# Designing a nanobody against a bacterial anti-sigma factor antagonist

The target is a bacterial anti-sigma factor antagonist, or possibly one domain of it, and the binder is a nanobody (VHH).

Target sequence: MEVDERKENGITILVLKGRLDSNTSDQFGEKLYSLIQAGENKLVLDLGGVDYISSAGLRVIIKSVKDLKRIDGQLCLCSMKDYIREIFDLSGIATILPIHPTLEESLHAL

Starting nanobody: QVQLVESGGGLVQVGGSLRLSCVVSGSIFINSFMGWYRQAPGKRREMVADILNEILPDYAGSVKGRFTISRDNAKKTSYLQMNNVKPEDTGVYYCRLEQDGDYWGQGTQVTVSS

Here is the predicted structure of the unmutated complex.
């Protein structure tokens, strides 16, 4: 899985490509944790390039939502394919963080 | 207080089946993970299976196709159906709940005999 990091107006954008599963989620989780520990409190995950997500991948996202809440930060997700969004809806995770159709909408909400 | 109580462990013949249950007392979040871990003598505790909510199971490679995890949020219970058991499945099986913290049961022994 590839992760491209960008910054825009105090917001850190992570563009993900590939699979977020038990083989990739630990490394991605470590990257999120280090950004939060460095004081990044406004994050957007662009999931447009994500083809698959497992329970291990969702665990990383849930943990990051909780970690950011402790420092009054926020995580937004955007650009999901319909079948990926359905996993978030069915799991109940869509109720705990903002999800937008586009990166621009997520940036505007932060 | 959140507490986890495992049941269903015991002696089972190679190739047989066993069902483990774990009941949670206290509050459970729907967007939480419930799981089963096991520890054989002299080995580290390893993940066997977990499930997010009632819908997204994941399995260790060694048990895939033989074990099934399920979860009933209304009963605050997770289940591990162990089919076609092997000697290497012997160990203490621990229930785990991961939500606002990390909670473990005390474990239930599973022994696979030939």
């Amino acid at each position: 899985m590839e992760v491209d990091e960008r910054k825009e107006n105090g917001i850190t954008i992570l563009v993900l490509k590939g699979r977020l599963d038990s083989n990739t989620s630990d490394q991605f989780g470590e990257k999120l944790y280090s950004l939060i520990q460095a004081g990044e409190n406004k994050l957007v995950l662009d999931l447009g390039g994500v083809d698959y997500i497992s329970s291990a991948g969702l665990r990383v996202i849930i943990k990051s939502v909780k970690d950011l809440k402790r420092i009054d930060g926020q995580l937004c997700l955007c650009s999901m394919k319909d079948y990926i969004r359905e996993i978030f809806d069915l799991s109940g995770i869509a109720t705990i963080l903002p999800i937008h159709p586009t990166l621009e909408e997520s940036l505007h909400a932060l | 207080q959140v507490q986890l109580v495992e049941s269903g462990g015991g002696l089972v013949q190679v190739g047989g089946s066993l069902r483990l249950s774990c009941v949670v007392s206290g509050s459970i979040f729907i967007n939480s993970f419930m799981g089963w871990y096991r520890q054989a003598p002299g080995k580290r505790r390893e993940m066997v299976a977990d499930i997010l909510n009632e819908i997204l199971p994941d399995y260790a490679g060694s048990v895939k196709g033989r074990f099934t995890i399920s979860r009933d949020n209304a009963k605050k219970t997770s289940y591990l159906q162990m089919n076609n058991v092997k000697p290497e499945d012997t160990g203490v099986y621990y229930c785990r709940l991961e939500q606002d913290g990390d909670y473990w049961g005390q474990g239930t022994q599973v022994t696979v005999s030939s």

Numbering runs sequentially along each chain and follows no antibody scheme. The site spans a helical stretch of the target carrying S55, L58, R59, I62 and K66, the loop just before it, and a neighboring region from I87 to I96.

Every structure and outcome here is computed, and none has been measured. Each mutant is built on, and compared with, the best design so far, which I call the template.

## 1. F33->M

The binder's F33, in CDR1, rests against the target's S55, R59 and I62. If I had to sum up the prediction for F33->M in a word, it'd be worse.

The mutant has no reliable docking position. Methionine is still hydrophobic, but a flexible chain probably covers this surface less well than a flat ring.

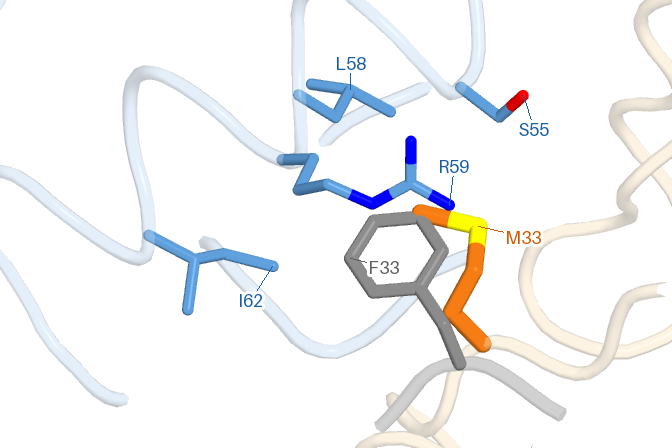
F33->M beside target S55, L58, R59 and I62, with the old side chain gray, the new one orange and target residues blue. Each close-up shows one of several predicted models, with close polar atoms joined by dashes; the text follows the consensus of the predictions, so the two can differ.

## 2. D50->Q and D58->L

Both changes are in CDR2, where D50 forms a salt bridge with target R59 and D58 only grazes target S22 and S55. For this mutant, predicted affinity falls relative to the template.

Its placement is uncertain. Neutral glutamine cannot keep the salt bridge, which makes it my first suspect, though the leucine may contribute.

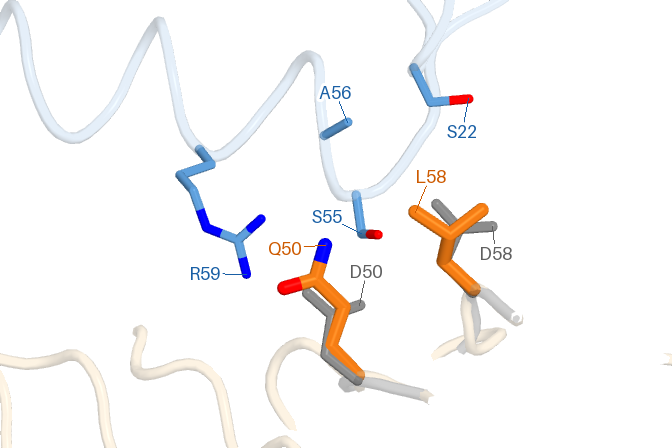
D50->Q and D58->L, overlaid on the template's pose, near target S22, S55, A56 and R59.

## 3. D58->K

This change reverses the charge of the binder's D58, which has just that light contact with target S22 and S55. Computed scoring places D58->K below the template.

No dependable binding mode emerges. Such a marginal contact doesn't explain the loss, although extra positive charge may be unwelcome on a face that binds target R59.

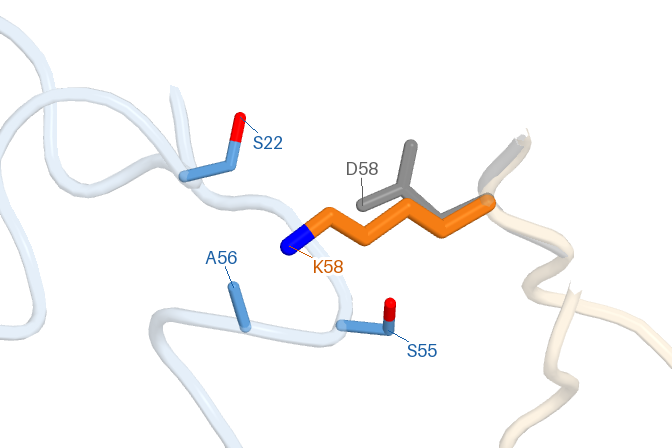
D58->K, overlaid on the template's pose, near target S22, S55 and A56.

## 4. N31->I

N31, in CDR1, skims the target's S91, I93 and I96. In a word, the prediction for N31->I is better.

I31 sits against target G92, I93 and I96, and the binder's E98 gains packing against target R59. A branched hydrocarbon likely suits this greasy patch better than a polar amide does. This mutant becomes the template.

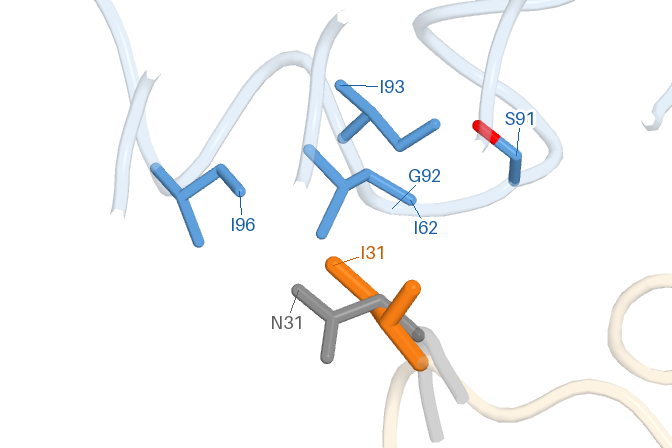
N31->I among target I62, S91, G92, I93 and I96.

## 5. F33->L, D50->R and E98->G

F33 covers target S55, R59 and I62. D50 and CDR3's E98 both form salt bridges with R59, while D50 also hydrogen-bonds to S55 and E98 lies along the arginine's side chain. For the triple mutant, predicted affinity falls sharply.

It cannot be placed with confidence. Target R59 loses both acidic partners and faces another arginine, while the ring at 33 disappears too. Any of these could be responsible.

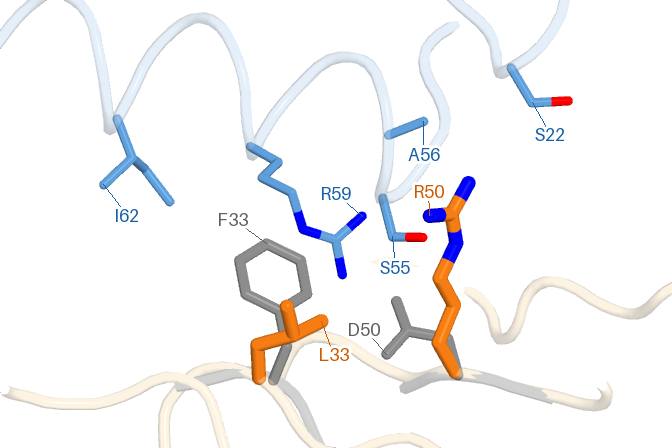
F33->L and D50->R, overlaid on the template's pose, near target S55, R59 and I62.

## 6. L52->I, N53->T and L56->N

In CDR2, L52 contacts target L58 and S91, N53 hydrogen-bonds to the S91 backbone, and L56 lies against S54, S55 and L58. Computed scoring puts this mutant about level with the template.

I52 now meets target S55 and S91, and T53 meets L90 and S91. N56 touches S54 and I87 and makes a backbone-to-backbone hydrogen bond with S55, while the binder's D58 gains hydrogen bonds to S54 and S55. New polar contacts seem to offset those lost, and the template stays.

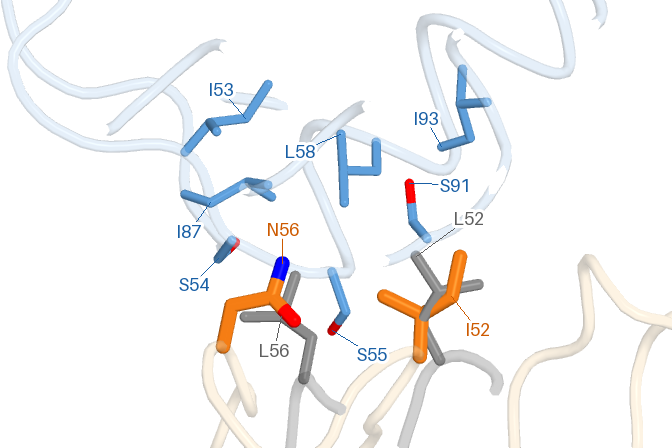
L56->N and L52->I near target S54, S55, L58, I87 and S91.

## 7. E98->W

The binder's E98 leans on target R59 and forms a salt bridge with it. My one-word summary of the prediction for E98->W is worse.

The model finds no convincing complex. Tryptophan can lie against arginine, but in this template it apparently fails to make up for the lost charge pair.

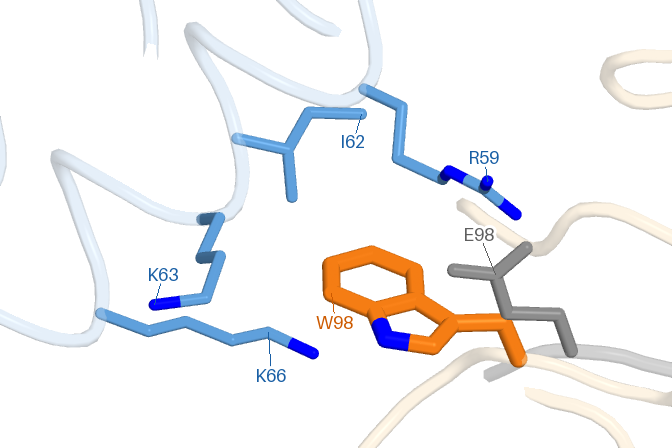
E98->W near target R59, I62, K63 and K66.

## 8. F33->L, L52->F and L56->W

F33 contacts target S55, R59 and I62, L52 contacts L58 and S91, and L56 contacts S54, S55 and L58. For this combination, expected affinity drops far below the template's.

The docking is unresolved. Two larger aromatics may crowd CDR2, or the lost ring at 33 may be enough, and this mutant can't separate those explanations.

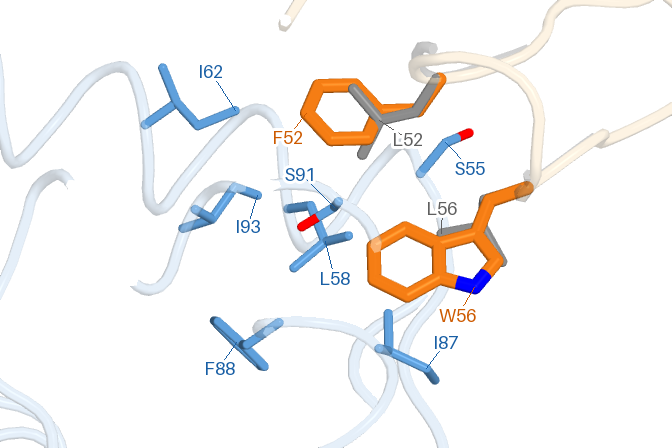
L56->W and L52->F, overlaid on the template's pose, near target S55, L58, I87 and S91.

## 9. L56->F

The binder's L56 lies against target S54, S55 and L58. Computed scoring places L56->F roughly level with the template.

F56 reaches target S55, L58, I87, L90 and S91, with a backbone hydrogen bond to S55, but the binder's L52 loses its contact with S91. The ring may simply take over space from its neighbor, so a wider footprint brings no clear gain. The template keeps leucine.

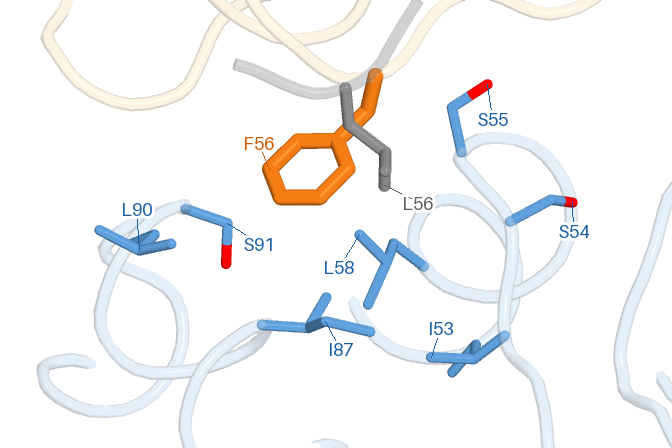
L56->F among target S55, L58, I87, L90 and S91.

## 10. I30->P, L52->I and D58->W

I30, in CDR1, has no consistent target contact. L52 meets target L58 and S91, and D58 brushes S22, S54 and S55. Summed up in a word, the prediction is better.

P30 lightly touches target S91, I52 keeps the leucine's partners, and W58 only grazes S55. The binder's E98 loses its packing against R59 but retains the salt bridge. These contacts don't explain the gain. Proline might stiffen CDR1, but no change can be singled out, and all three enter the template.

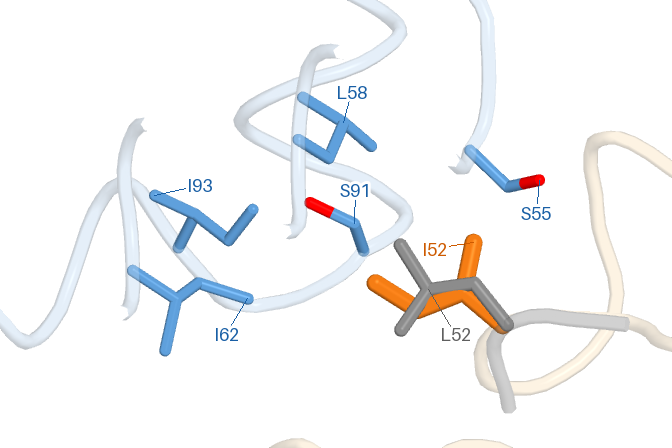
L52->I near target S55, L58, I62, S91 and I93.

## 11. F33->Q and E98->D

F33 still rests on target S55, R59 and I62, and E98 pairs with R59. For the double mutant, predicted affinity falls steeply.

No trustworthy pose comes out. Glutamine puts a polar group where the ring covered target I62, and aspartate keeps the charge but shortens its reach. Both are plausible costs.

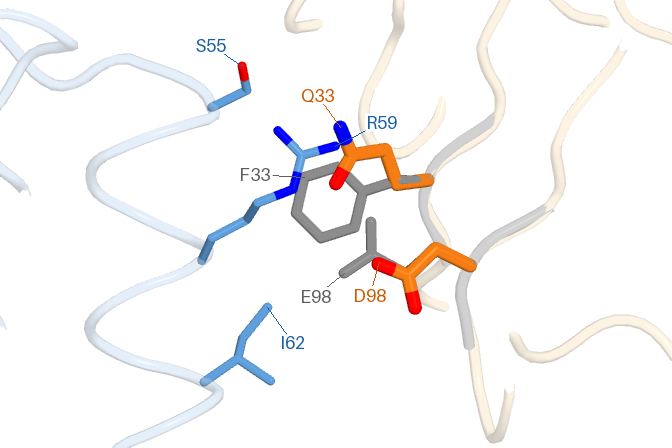
F33->Q and E98->D, overlaid on the template's pose, near target S55, R59 and I62.

## 12. D50->S

The binder's D50 holds a salt bridge with target R59. Computed scoring puts D50->S far below the template.

The model can no longer settle on a complex. Serine is small and uncharged, and since it is the only change, this is good evidence that the acid at 50 anchors the predicted interface.

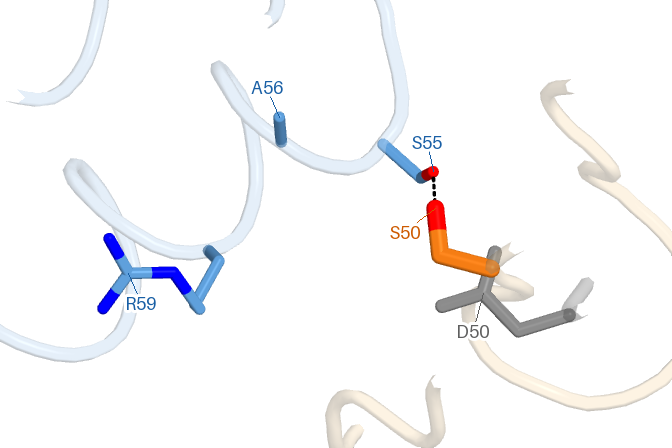
D50->S near target S55, A56 and R59.

## 13. I31->E and D50->R

I31 sits on target G92, I93 and I96, while D50 pairs with R59. If I had to sum up this prediction briefly, it'd be much worse.

Its binding position is undetermined. One change puts a charge on a hydrophobic patch and the other sets arginine against arginine. Losing the acid at 50 could suffice, so the cost of E31 itself is unknown.

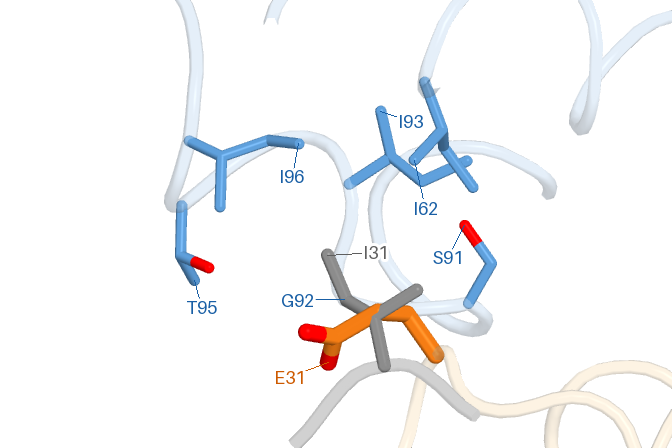
I31->E, overlaid on the template's pose, near target G92, I93 and I96.

## 14. D50->E and E98->W

D50 and E98 each form a salt bridge with target R59. For this mutant, predicted affinity rises far above the template's.

E50 keeps the bridge and both touches and hydrogen-bonds to target S55, while W98 lies against R59 and I62. Elsewhere, binder F33 gains contact with target L58, and binder N53 and W58 form hydrogen bonds to the backbones of L90 and I53, respectively. Binder I52 and L56 lose target L58, and I55 loses S91.

E98->W alone is predicted to hurt in mutant 7, so context matters. Perhaps the longer glutamate holds R59 well enough to free position 98 for packing. However, D50->E is never tested alone, and the changes from mutant 10 are also present now. Both changes join the template.

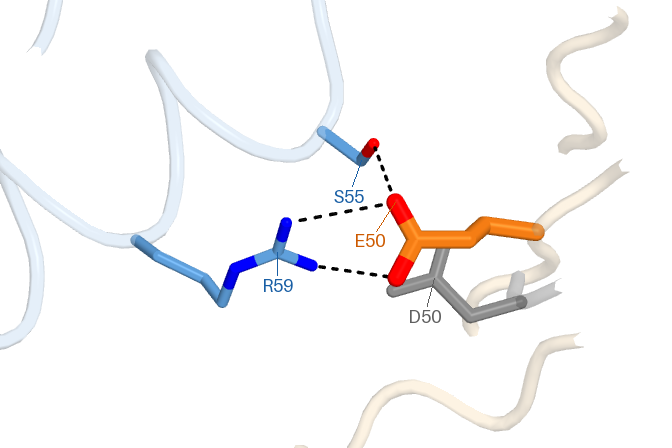
D50->E beside target S55 and R59.

## 15. E50->N, R96->W and W98->D

E50 engages target S55 and R59, W98 covers R59 and I62, and CDR3's R96 sits close to the like-charged R59. Computed scoring places this mutant far below the template.

It has no well-defined pose. Removing R96 could ease repulsion, but any benefit is probably swamped by losing the salt bridge at 50 and the ring at 98. Supplying an acid at 98 does not rescue this combination.

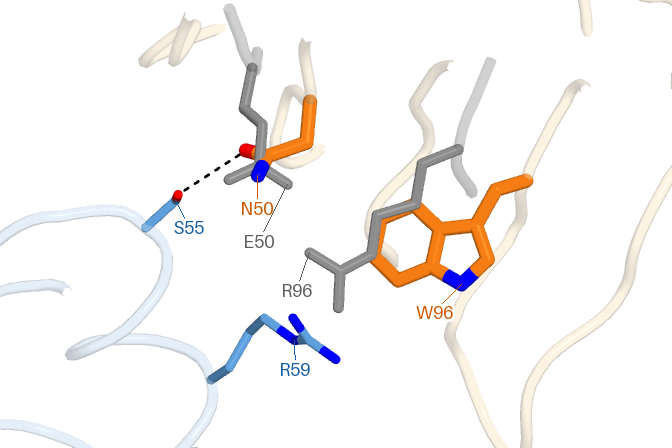
E50->N and R96->W near target S55 and R59.

## 16. F33->S and W58->M

F33 contacts target S55, L58, R59 and I62. W58 rests on target S54, S55 and L58 and hydrogen-bonds to the I53 backbone. In short, the prediction is far worse.

Docking is again unreliable. Serine likely leaves a gap at 33, and methionine lacks tryptophan's broad face and ring NH. Their separate costs are unknown.

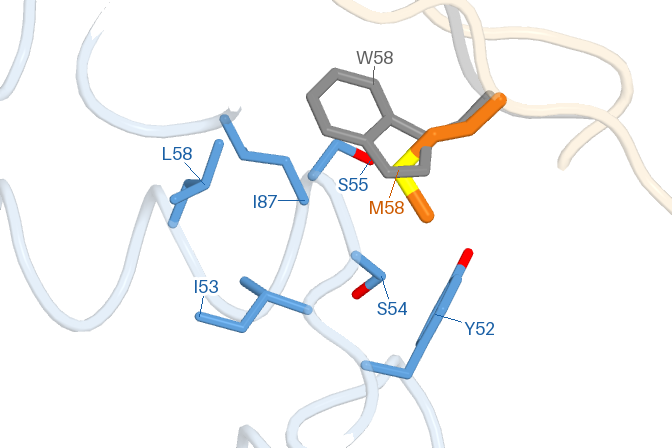
W58->M, overlaid on the template's pose, near target I53, S54, S55 and L58.

## What the predictions favor

The best design is mutant 14, carrying I30->P, N31->I, D50->E, L52->I, D58->W and E98->W. Its modelled interface is confident, and it is predicted to bind far better than the start.

Final nanobody: QVQLVESGGGLVQVGGSLRLSCVVSGSIFPISFMGWYRQAPGKRREMVAEIINEILPWYAGSVKGRFTISRDNAKKTSYLQMNNVKPEDTGVYYCRLWQDGDYWGQGTQVTVSS

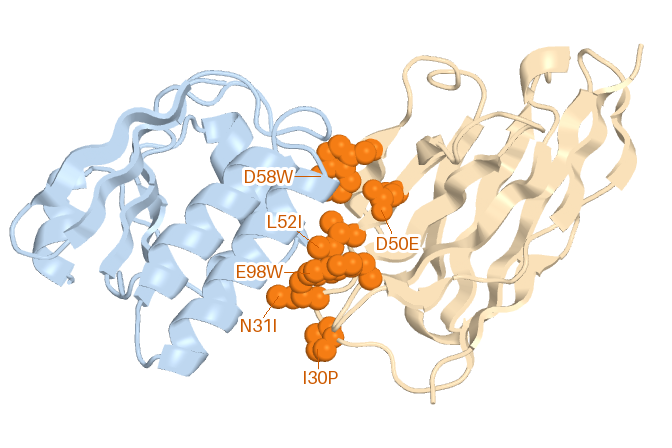
The final complex, with the target pale blue, the binder pale orange and side chains that differ from the start as orange spheres.

The predictions favor an acid at binder position 50 to meet target R59, with glutamate in the best design. They also favor phenylalanine at 33 over the target's S55, L58, R59 and I62, and a hydrophobic side chain such as isoleucine at 31 against G92, I93 and I96.

Tryptophan at 98, covering target R59 and I62, is favored only in the later template alongside E50. Tryptophan at 58 lies along target I53 to S55 and L58, though its own contribution is never isolated. Binder N53 and Q99 add hydrogen bonds to the target's L90 and S91 backbones and to K66, respectively, while positions 52 and 56 tolerate some variation.

The things to avoid, by these predictions, are a neutral or positive residue at 50, loss of the ring at 33, and lysine at 58.